# A minibinder at the helix and strand of a bacterial phosphatase

A tyrosine stands out from a helix of the target, a phosphatase from unclassified Gammaproteobacteria. Nearby runs a strand whose backbone can pair with a strand of the binder, here a 69-residue minibinder. Every structure and binding effect below is computed, and none has been measured.

Target sequence: MIYSFRFLLFVMLLLNANAAFTTNANPISTVLNYQEINPNLVSGGQISYEQIATLPESGIDLVINLTKNPSDVMAREGYEITQLGIDYVHIPVAWSAPTRADYQLFEQLLKSAKNQKVLVHCDANYRASAFIYLFQRLALKVPANEAQNTLETIWPASAWQEYPQWQSFINDRLIEADLSQIFKPT

Starting binder: ELEIELPGDVPVVAFASDDGDVEYIDADGEVGKFKVKGKIRARILRRIPDDDKDKKIRLTLIPEDDDDD

The two are predicted to dock like this:
Amino acid sequence: MIYSFRFLLFVMLLLNANAAFTTNANPISTVLNYQEINPNLVSGGQISYEQIATLPESGIDLVINLTKNPSDVMAREGYEITQLGIDYVHIPVAWSAPTRADYQLFEQLLKSAKNQKVLVHCDANYRASAFIYLFQRLALKVPANEAQNTLETIWPASAWQEYPQWQSFINDRLIEADLSQIFKPT
Amino acid sequence: ELEIELPGDVPVVAFASDDGDVEYIDADGEVGKFKVKGKIRARILRRIPDDDKDKKIRLTLIPEDDDDD
């Protein structure tokens, strides 16, 4: 009985004192295809204005948006994020033709933000998860099977056949870096 | 490489790729714009820390480069 009351008070104090990913209602976790890659790197689909308002509570320091053209409704995304004191970067990545230069800039930004918590998003986390896969393989040196498991939580096997430019884009970057194990969808 | 300071109450809306215009909506709902030549690889927005009430936003434009890809 006494421990039940103290546990509830302790949990409420933890939610108020700890800023990390401990939440009783973290709207960022409701973003389409949300993933936590590590404590400082999260990804998802398009975040709404209501979810943007919660970014400080989630401890986000930087948002990287990889959509090519924001919708009219989301035209103020960068402004609203910046007003919260959060840095915002938009890299318009074309779905049909992602480029080496897009990835190289993304990699530089994440390396510069190694002590910050970063949200990477696009429309449905397909672009974001592919770029994060490359970062895991090329910069973080994560084992290939671990990085692939993370990517395939988002990408179904059929999508690689429908959009083969993405497997090619990934493998071109791995080959350029002399990695022997390229990406082959399960 | 190109840095522009904007008033802190000026949102940067969608970028206009056809003419190189960057359009924004001010606090009164009026559309402003300025021109940028060339294609833009990225846009960086950062609040300037010394101005919380009037907040200024630094817009940094990273141009596409024709050198070695």

At the start, binder strand 5 lies along target residues D87 to I91, while strand 2 and the loop before it face the helix carrying target A75, R76, Y79 and Q83. Each trial makes substitutions in the binder and is compared with the reference, the best design so far.

## The loop before strand 2, and the pairing strand

With G8Y, is binding to the target tightened or loosened? Greatly loosened, by the look of the prediction. Binder G8 sits in the loop and makes a backbone hydrogen bond to target Q83. With tyrosine there, the binder cannot be placed reliably. The large ring may suit this loop poorly, but no specific clash can be named, and the starting design remains the reference.

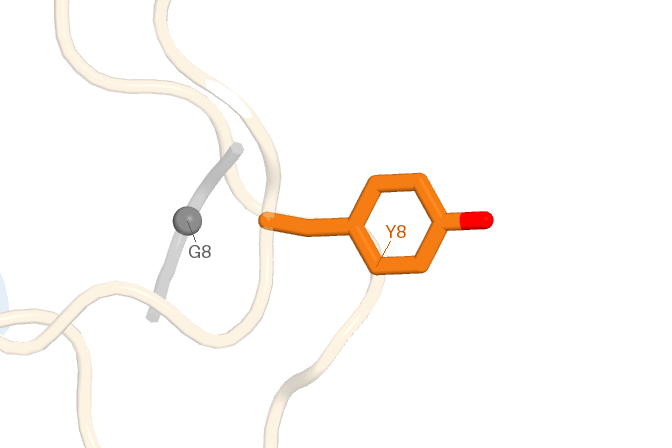
G8Y, with no target residue near enough to draw; in all close-ups the old side chain is gray, the new one orange and target residues blue. In every panel, a dashed line is a polar contact in that particular model; the description keeps to bonds found in a majority of the models.

How does predicted affinity change with A42S? It falls steeply. Binder A42, in strand 5, rests its methyl group against target I91, and the serine variant has no dependable bound arrangement. A plausible reason is that a hydroxyl gives up its water here and finds only a hydrocarbon neighbour. Alanine stays.

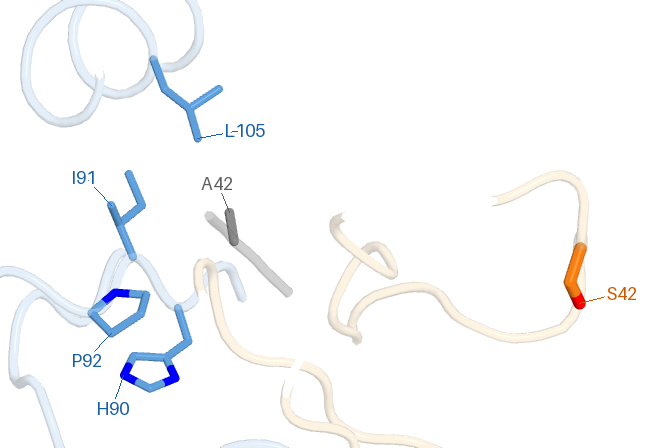
A42S beside target H90, I91, P92 and L105.

Is P11I likely to strengthen binding? Yes, likely, and this variant becomes the reference. The loop proline lies against target R76 and Y79, whereas isoleucine only grazes them, and binder G8 loses its hydrogen bond to target Q83. These contacts do not explain the gain. Replacing proline does free a backbone NH and relax the loop's geometry, which may help.

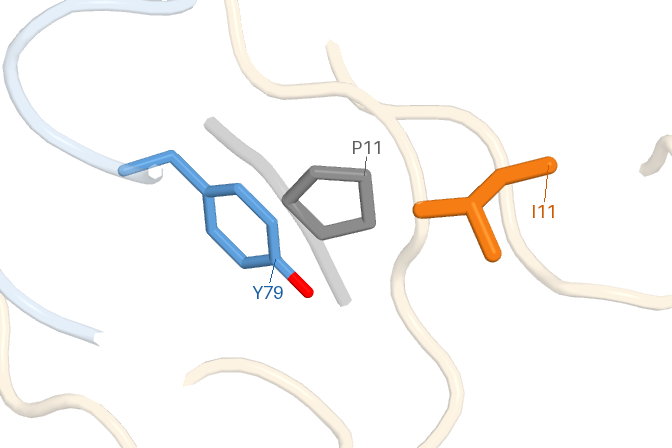
P11I beside target Y79.

Would I regret ordering G8I, as far as binding goes? No, it is predicted to improve binding. In the current reference, G8 has no lasting contact with the target. Isoleucine restores the backbone hydrogen bond to target Q83 and lays its side chain against that residue, so it is carried forward. A branched aliphatic group may fit where tyrosine's ring does not, although tyrosine was tried with P11 still in the loop.

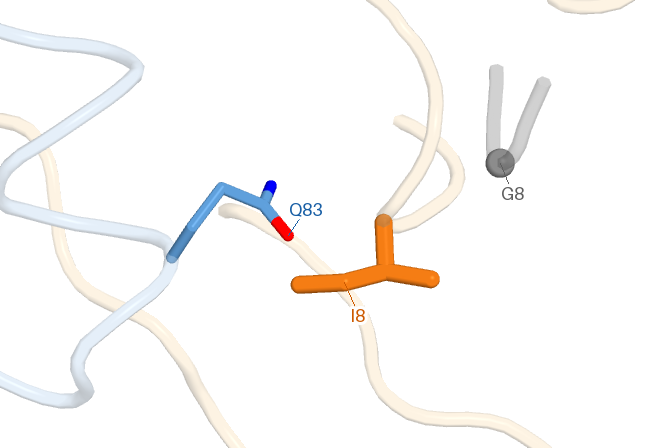
G8I beside target Q83.

## Strands 2 and 5, and the adjoining loop

If V12I/A16L/R43M were the only difference from the reference, would binding remain the same? No, it is expected to increase, and all three substitutions are kept. In strand 2, V12 only brushes target A75 and Y79, while I12 settles against Y79. A16 skims the target loop from K68 to P70, while the longer L16 reaches target P92. In strand 5, M43 keeps the backbone pairing that R43 makes with target H90.

Elsewhere, binder F15 gains contact with target P70, and binder I11 draws away from target R76 and Y79. More nonpolar contact from strand 2 could account for the gain, but no single substitution can take the credit.

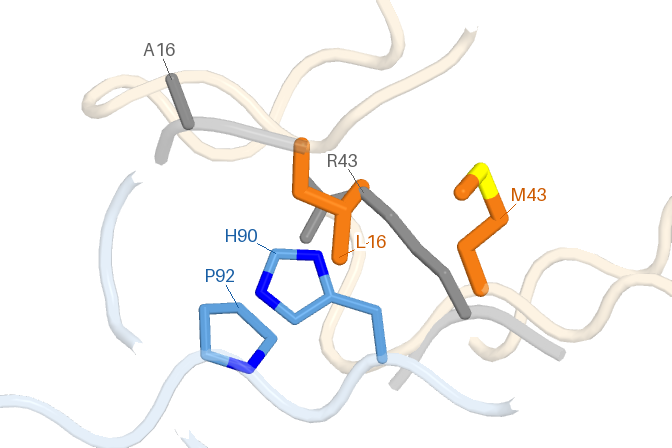
A16L and R43M with target H90 and P92.

After R46L, does the binder hold the target more or less avidly? Far less avidly, the model suggests. Binder R46, in strand 5, lies against target D87 and forms a salt bridge with it. Leucine has no charge to offer the carboxylate, and the variant yields no trustworthy placement. The charge pair probably helps anchor this end of the strand, so arginine stays.

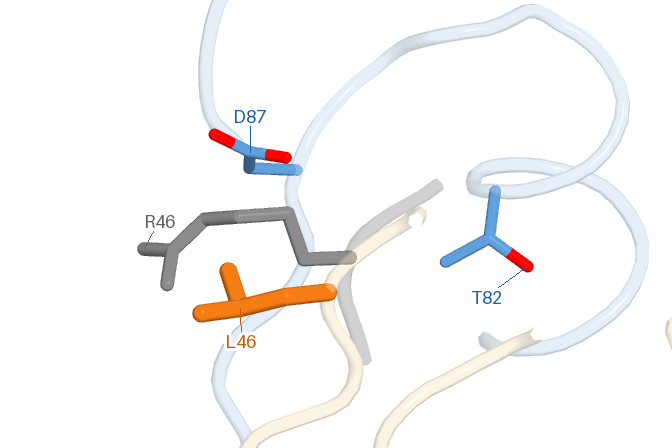
R46L near target T82 and D87.

Does D9I tighten or loosen binding? It loosens it sharply in the prediction, and is dropped. Aspartate and isoleucine at this loop position both make only glancing contact with target Y79, so the contacts offer no explanation. Aspartate often favours turns and is comfortable in water, and it may be serving the binder's own loop.

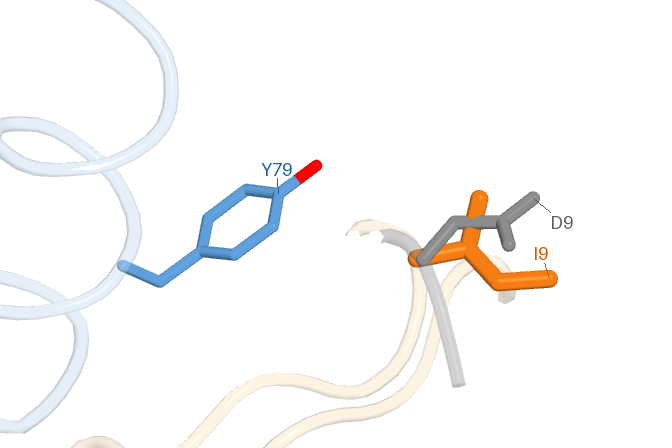
D9I near target Y79.

What does L16F do to predicted affinity? It holds about steady, and the reference keeps leucine. L16 touches target P92, but the phenylalanine ring finds no consistent partner. Binder I12, V13 and F15 lose their contacts with target Y79, A75 and P70 respectively, while binder I11 regains target R76 and Y79. The losses and gains may offset one another, which suggests that the P92 contact is not essential.

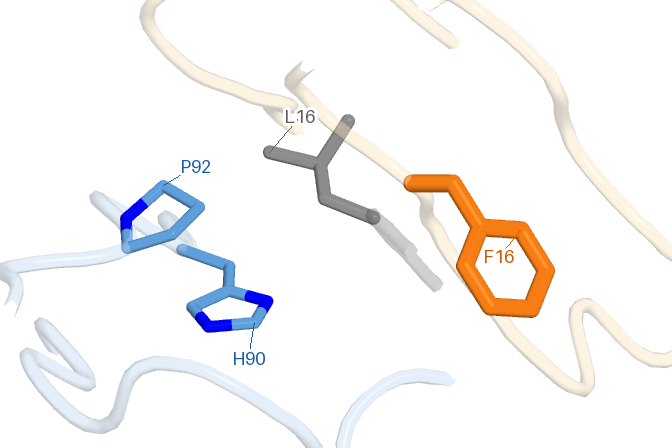
L16F with target H90 and P92.

Is V13A likely to make binding stronger? Yes, likely, and the variant is the new reference. Binder V13, in strand 2, presses against target A75 and R76, and alanine keeps only R76. Around it, binder I8 and I11 both form backbone hydrogen bonds to target Y79, and I8 also leans on that tyrosine. Binder I12 loses its hold on Y79, and binder R41 gives up a salt bridge with target D102 and contact with target L105.

The smaller side chain seems to let the loop settle more closely around the tyrosine. Trimming a residue can pay when its neighbours gain from the space.

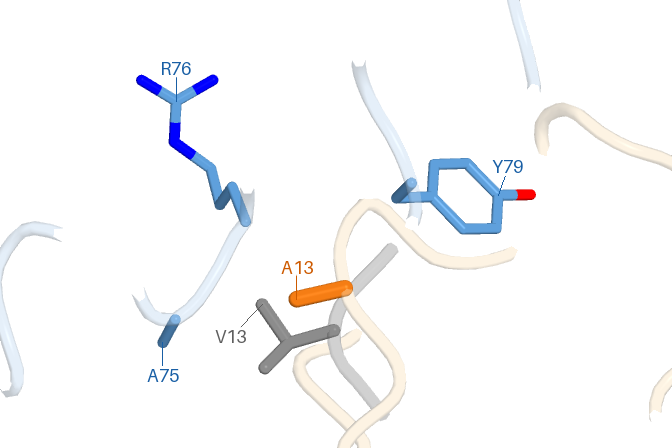
V13A facing target A75, R76 and Y79.

## The tail, and the strands facing target H90, Y79 and D87

Is D69N an order I would regret? Probably, since predicted binding gets worse. This is the binder's last residue, and neither aspartate nor asparagine stays in touch with the target. Even so, binder I8 and I11 lose their hydrogen bonds to target Y79, and I8 no longer rests on it. Binder A14 and L45 meet Y79 instead, and binder R41 returns to target L105.

The lost loop bonds may account for the decline, though how removing a charge in the tail would cause this is unclear. D69 is retained.

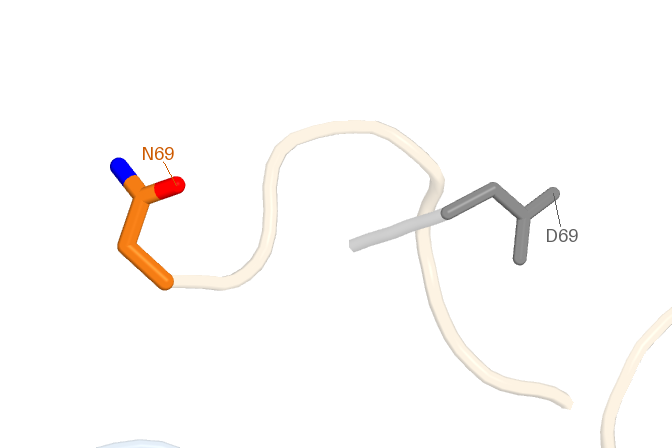
D69N, with no target residue near enough to draw.

With M43S as the only change, would binding stay as it is? No, it is predicted to drop a long way. Binder M43 pairs with target H90 through the backbone, which serine could do in principle, yet the variant has no reliable bound position. Arginine and methionine both support the pairing and both are long and flexible. Short, polar serine may support the strand less well, so methionine stays.

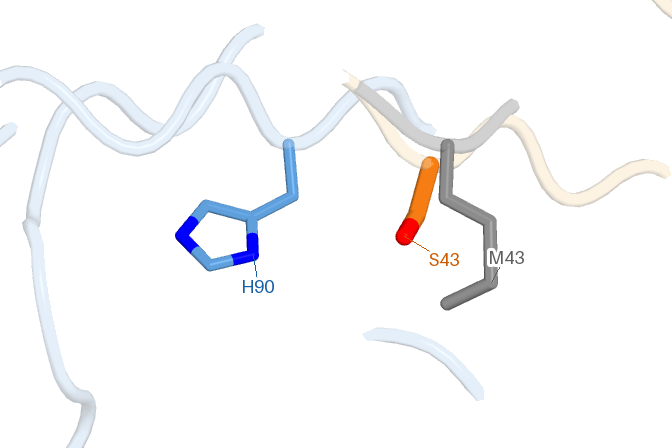
M43S opposite target H90.

Does the binder grip more or less avidly after I12Y? Much less avidly, according to the prediction. In the current reference, I12 only skirts target R76 and Y79. Tyrosine makes fuller contact with R76, but binder I8 loses its side-chain contact with target Y79. The ring may disturb a fit that the smaller valine and isoleucine allow, and it is not kept.

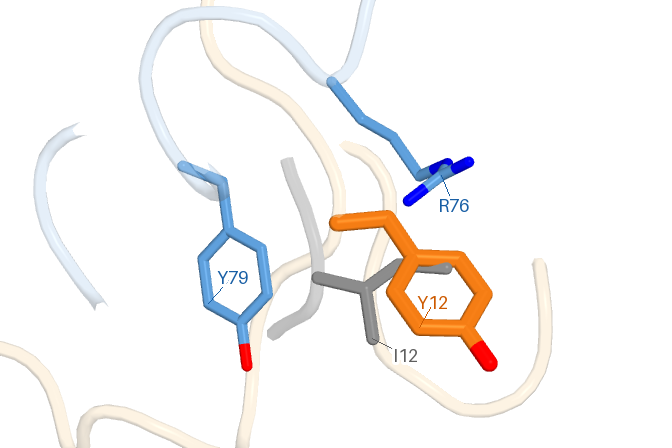
I12Y beside target R76 and Y79.

With R46F, is binding tighter or looser? Much looser, as modelled. Phenylalanine still lies against target D87, but it cannot form arginine's salt bridge. Together with the leucine result, this suggests that covering the aspartate is no replacement for pairing with its charge. R46 remains.

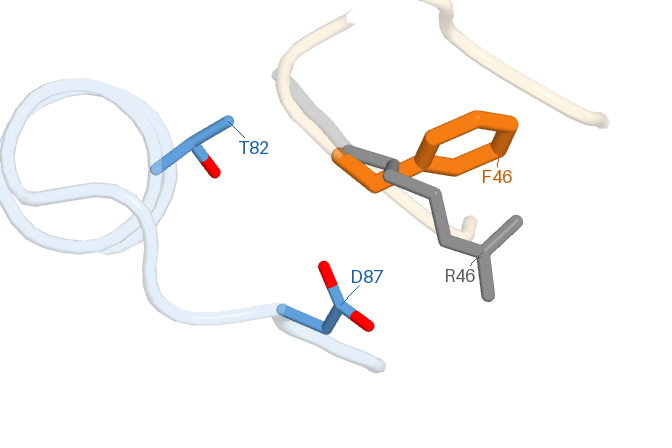
R46F near target T82 and D87.

How does predicted affinity respond to M43F? It falls heavily, and methionine is retained. Phenylalanine preserves the backbone pairing with target H90 and adds side-chain contact with target Y88 and H90. Binder I12 and A13 also pick up target Y79 and A75 respectively. However, binder I8 and I11 stop resting on Y79, and I11 loses its hydrogen bond to it.

A rigid ring may shift the binder enough to spoil the loop's fit. With serine also faring badly, this position appears to prefer length combined with flexibility.

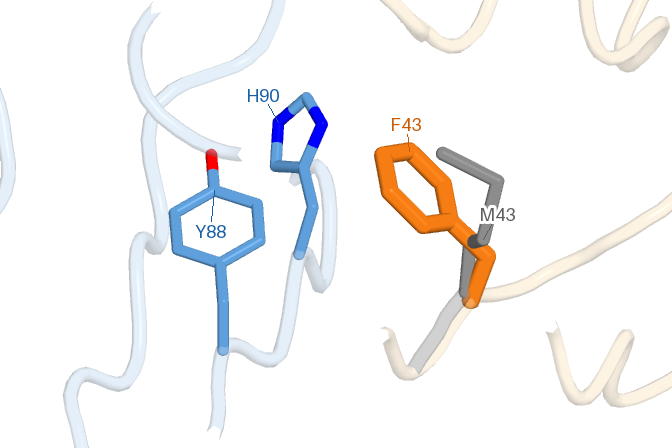
M43F with target Y88 and H90.

## The ends of strand 5

Is R47K likely to improve binding? No, it is probably neutral, so the reference is unchanged. Binder R47 donates a hydrogen bond to the backbone of target Q83, and lysine does the same. Either long, positively charged side chain seems able to do this job.

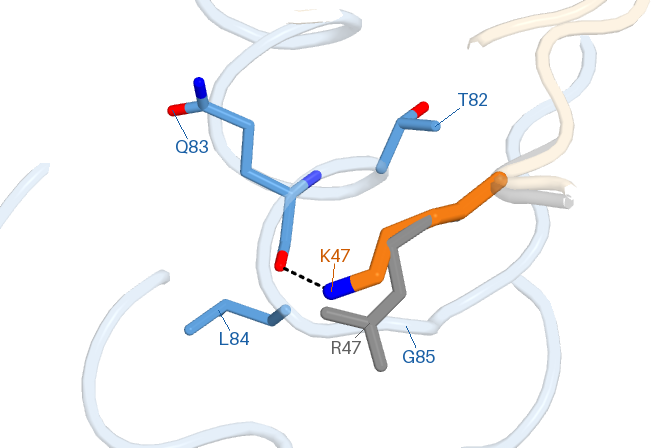
R47K beside target T82, Q83, L84 and G85.

Would I be sorry to have ordered R41K? Not really, as predicted binding is about the same. Binder R41 rests against target A101. Lysine keeps that contact and also reaches target D102, forming a salt bridge, but the reference keeps arginine. This charge pair may recover little more than the cost of shedding water, unlike the one at target D87.

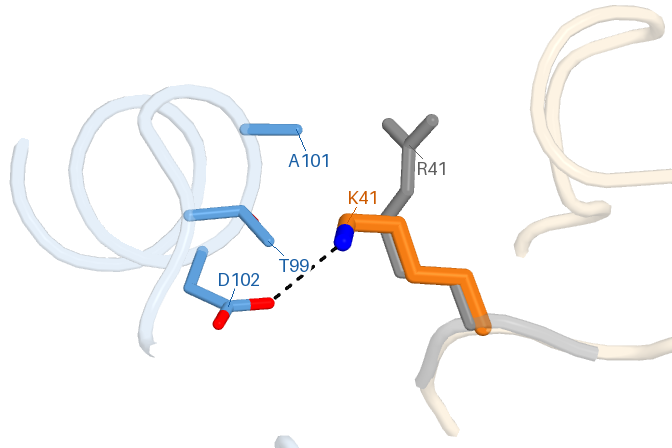
R41K near target T99, A101 and D102.

## The whole interface

The best design overall carries G8I/P11I/V12I/V13A/A16L/R43M. It is predicted to bind far better than the starting binder, and its interface is modelled with confidence.

Final binder: ELEIELPIDVIIAAFLSDDGDVEYIDADGEVGKFKVKGKIRAMILRRIPDDDKDKKIRLTLIPEDDDDD

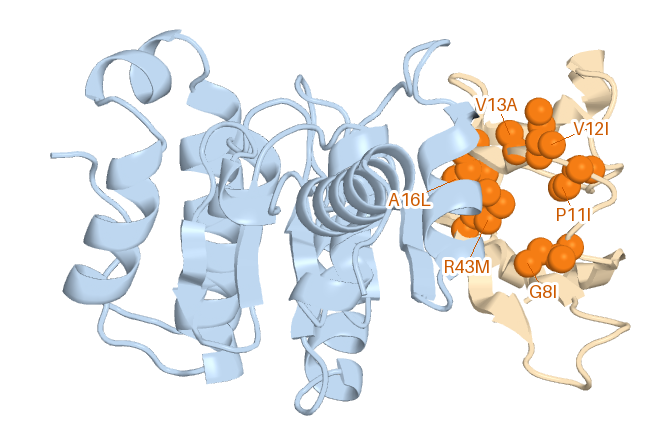
The final complex, with the target pale blue, the binder pale orange and the side chains that differ from the start as orange spheres.

Along the target's strand, the predictions favor backbone pairing from binder M43 to target H90 and from binder L45 to target Y88. Nonpolar side chains fill in around it, with binder A42 against target I91, I44 against V89, and L45 against G78, T82 and Y88. Position 43 does best with a long, flexible side chain, and position 46 with an arginine to meet target D87. Arginine and lysine serve about equally at 41 and 47.

At the target's helix, the predictions favor isoleucines at binder positions 8 and 11, which flank target Y79 and hydrogen-bond to it through their backbones. They also favor a small residue at 13 and a modest aliphatic one at 12. Binder F15 covers target P70 and A75, while position 16 accepts leucine or phenylalanine.

The predictions argue against tyrosine at binder positions 8 and 12, serine at 42 and 43, phenylalanine at 43, and hydrophobic replacements for R46. They also favor leaving binder D9 and D69 alone, although neither makes much contact. Above all, added contact is not expected to help when it costs the loop its hold on target Y79.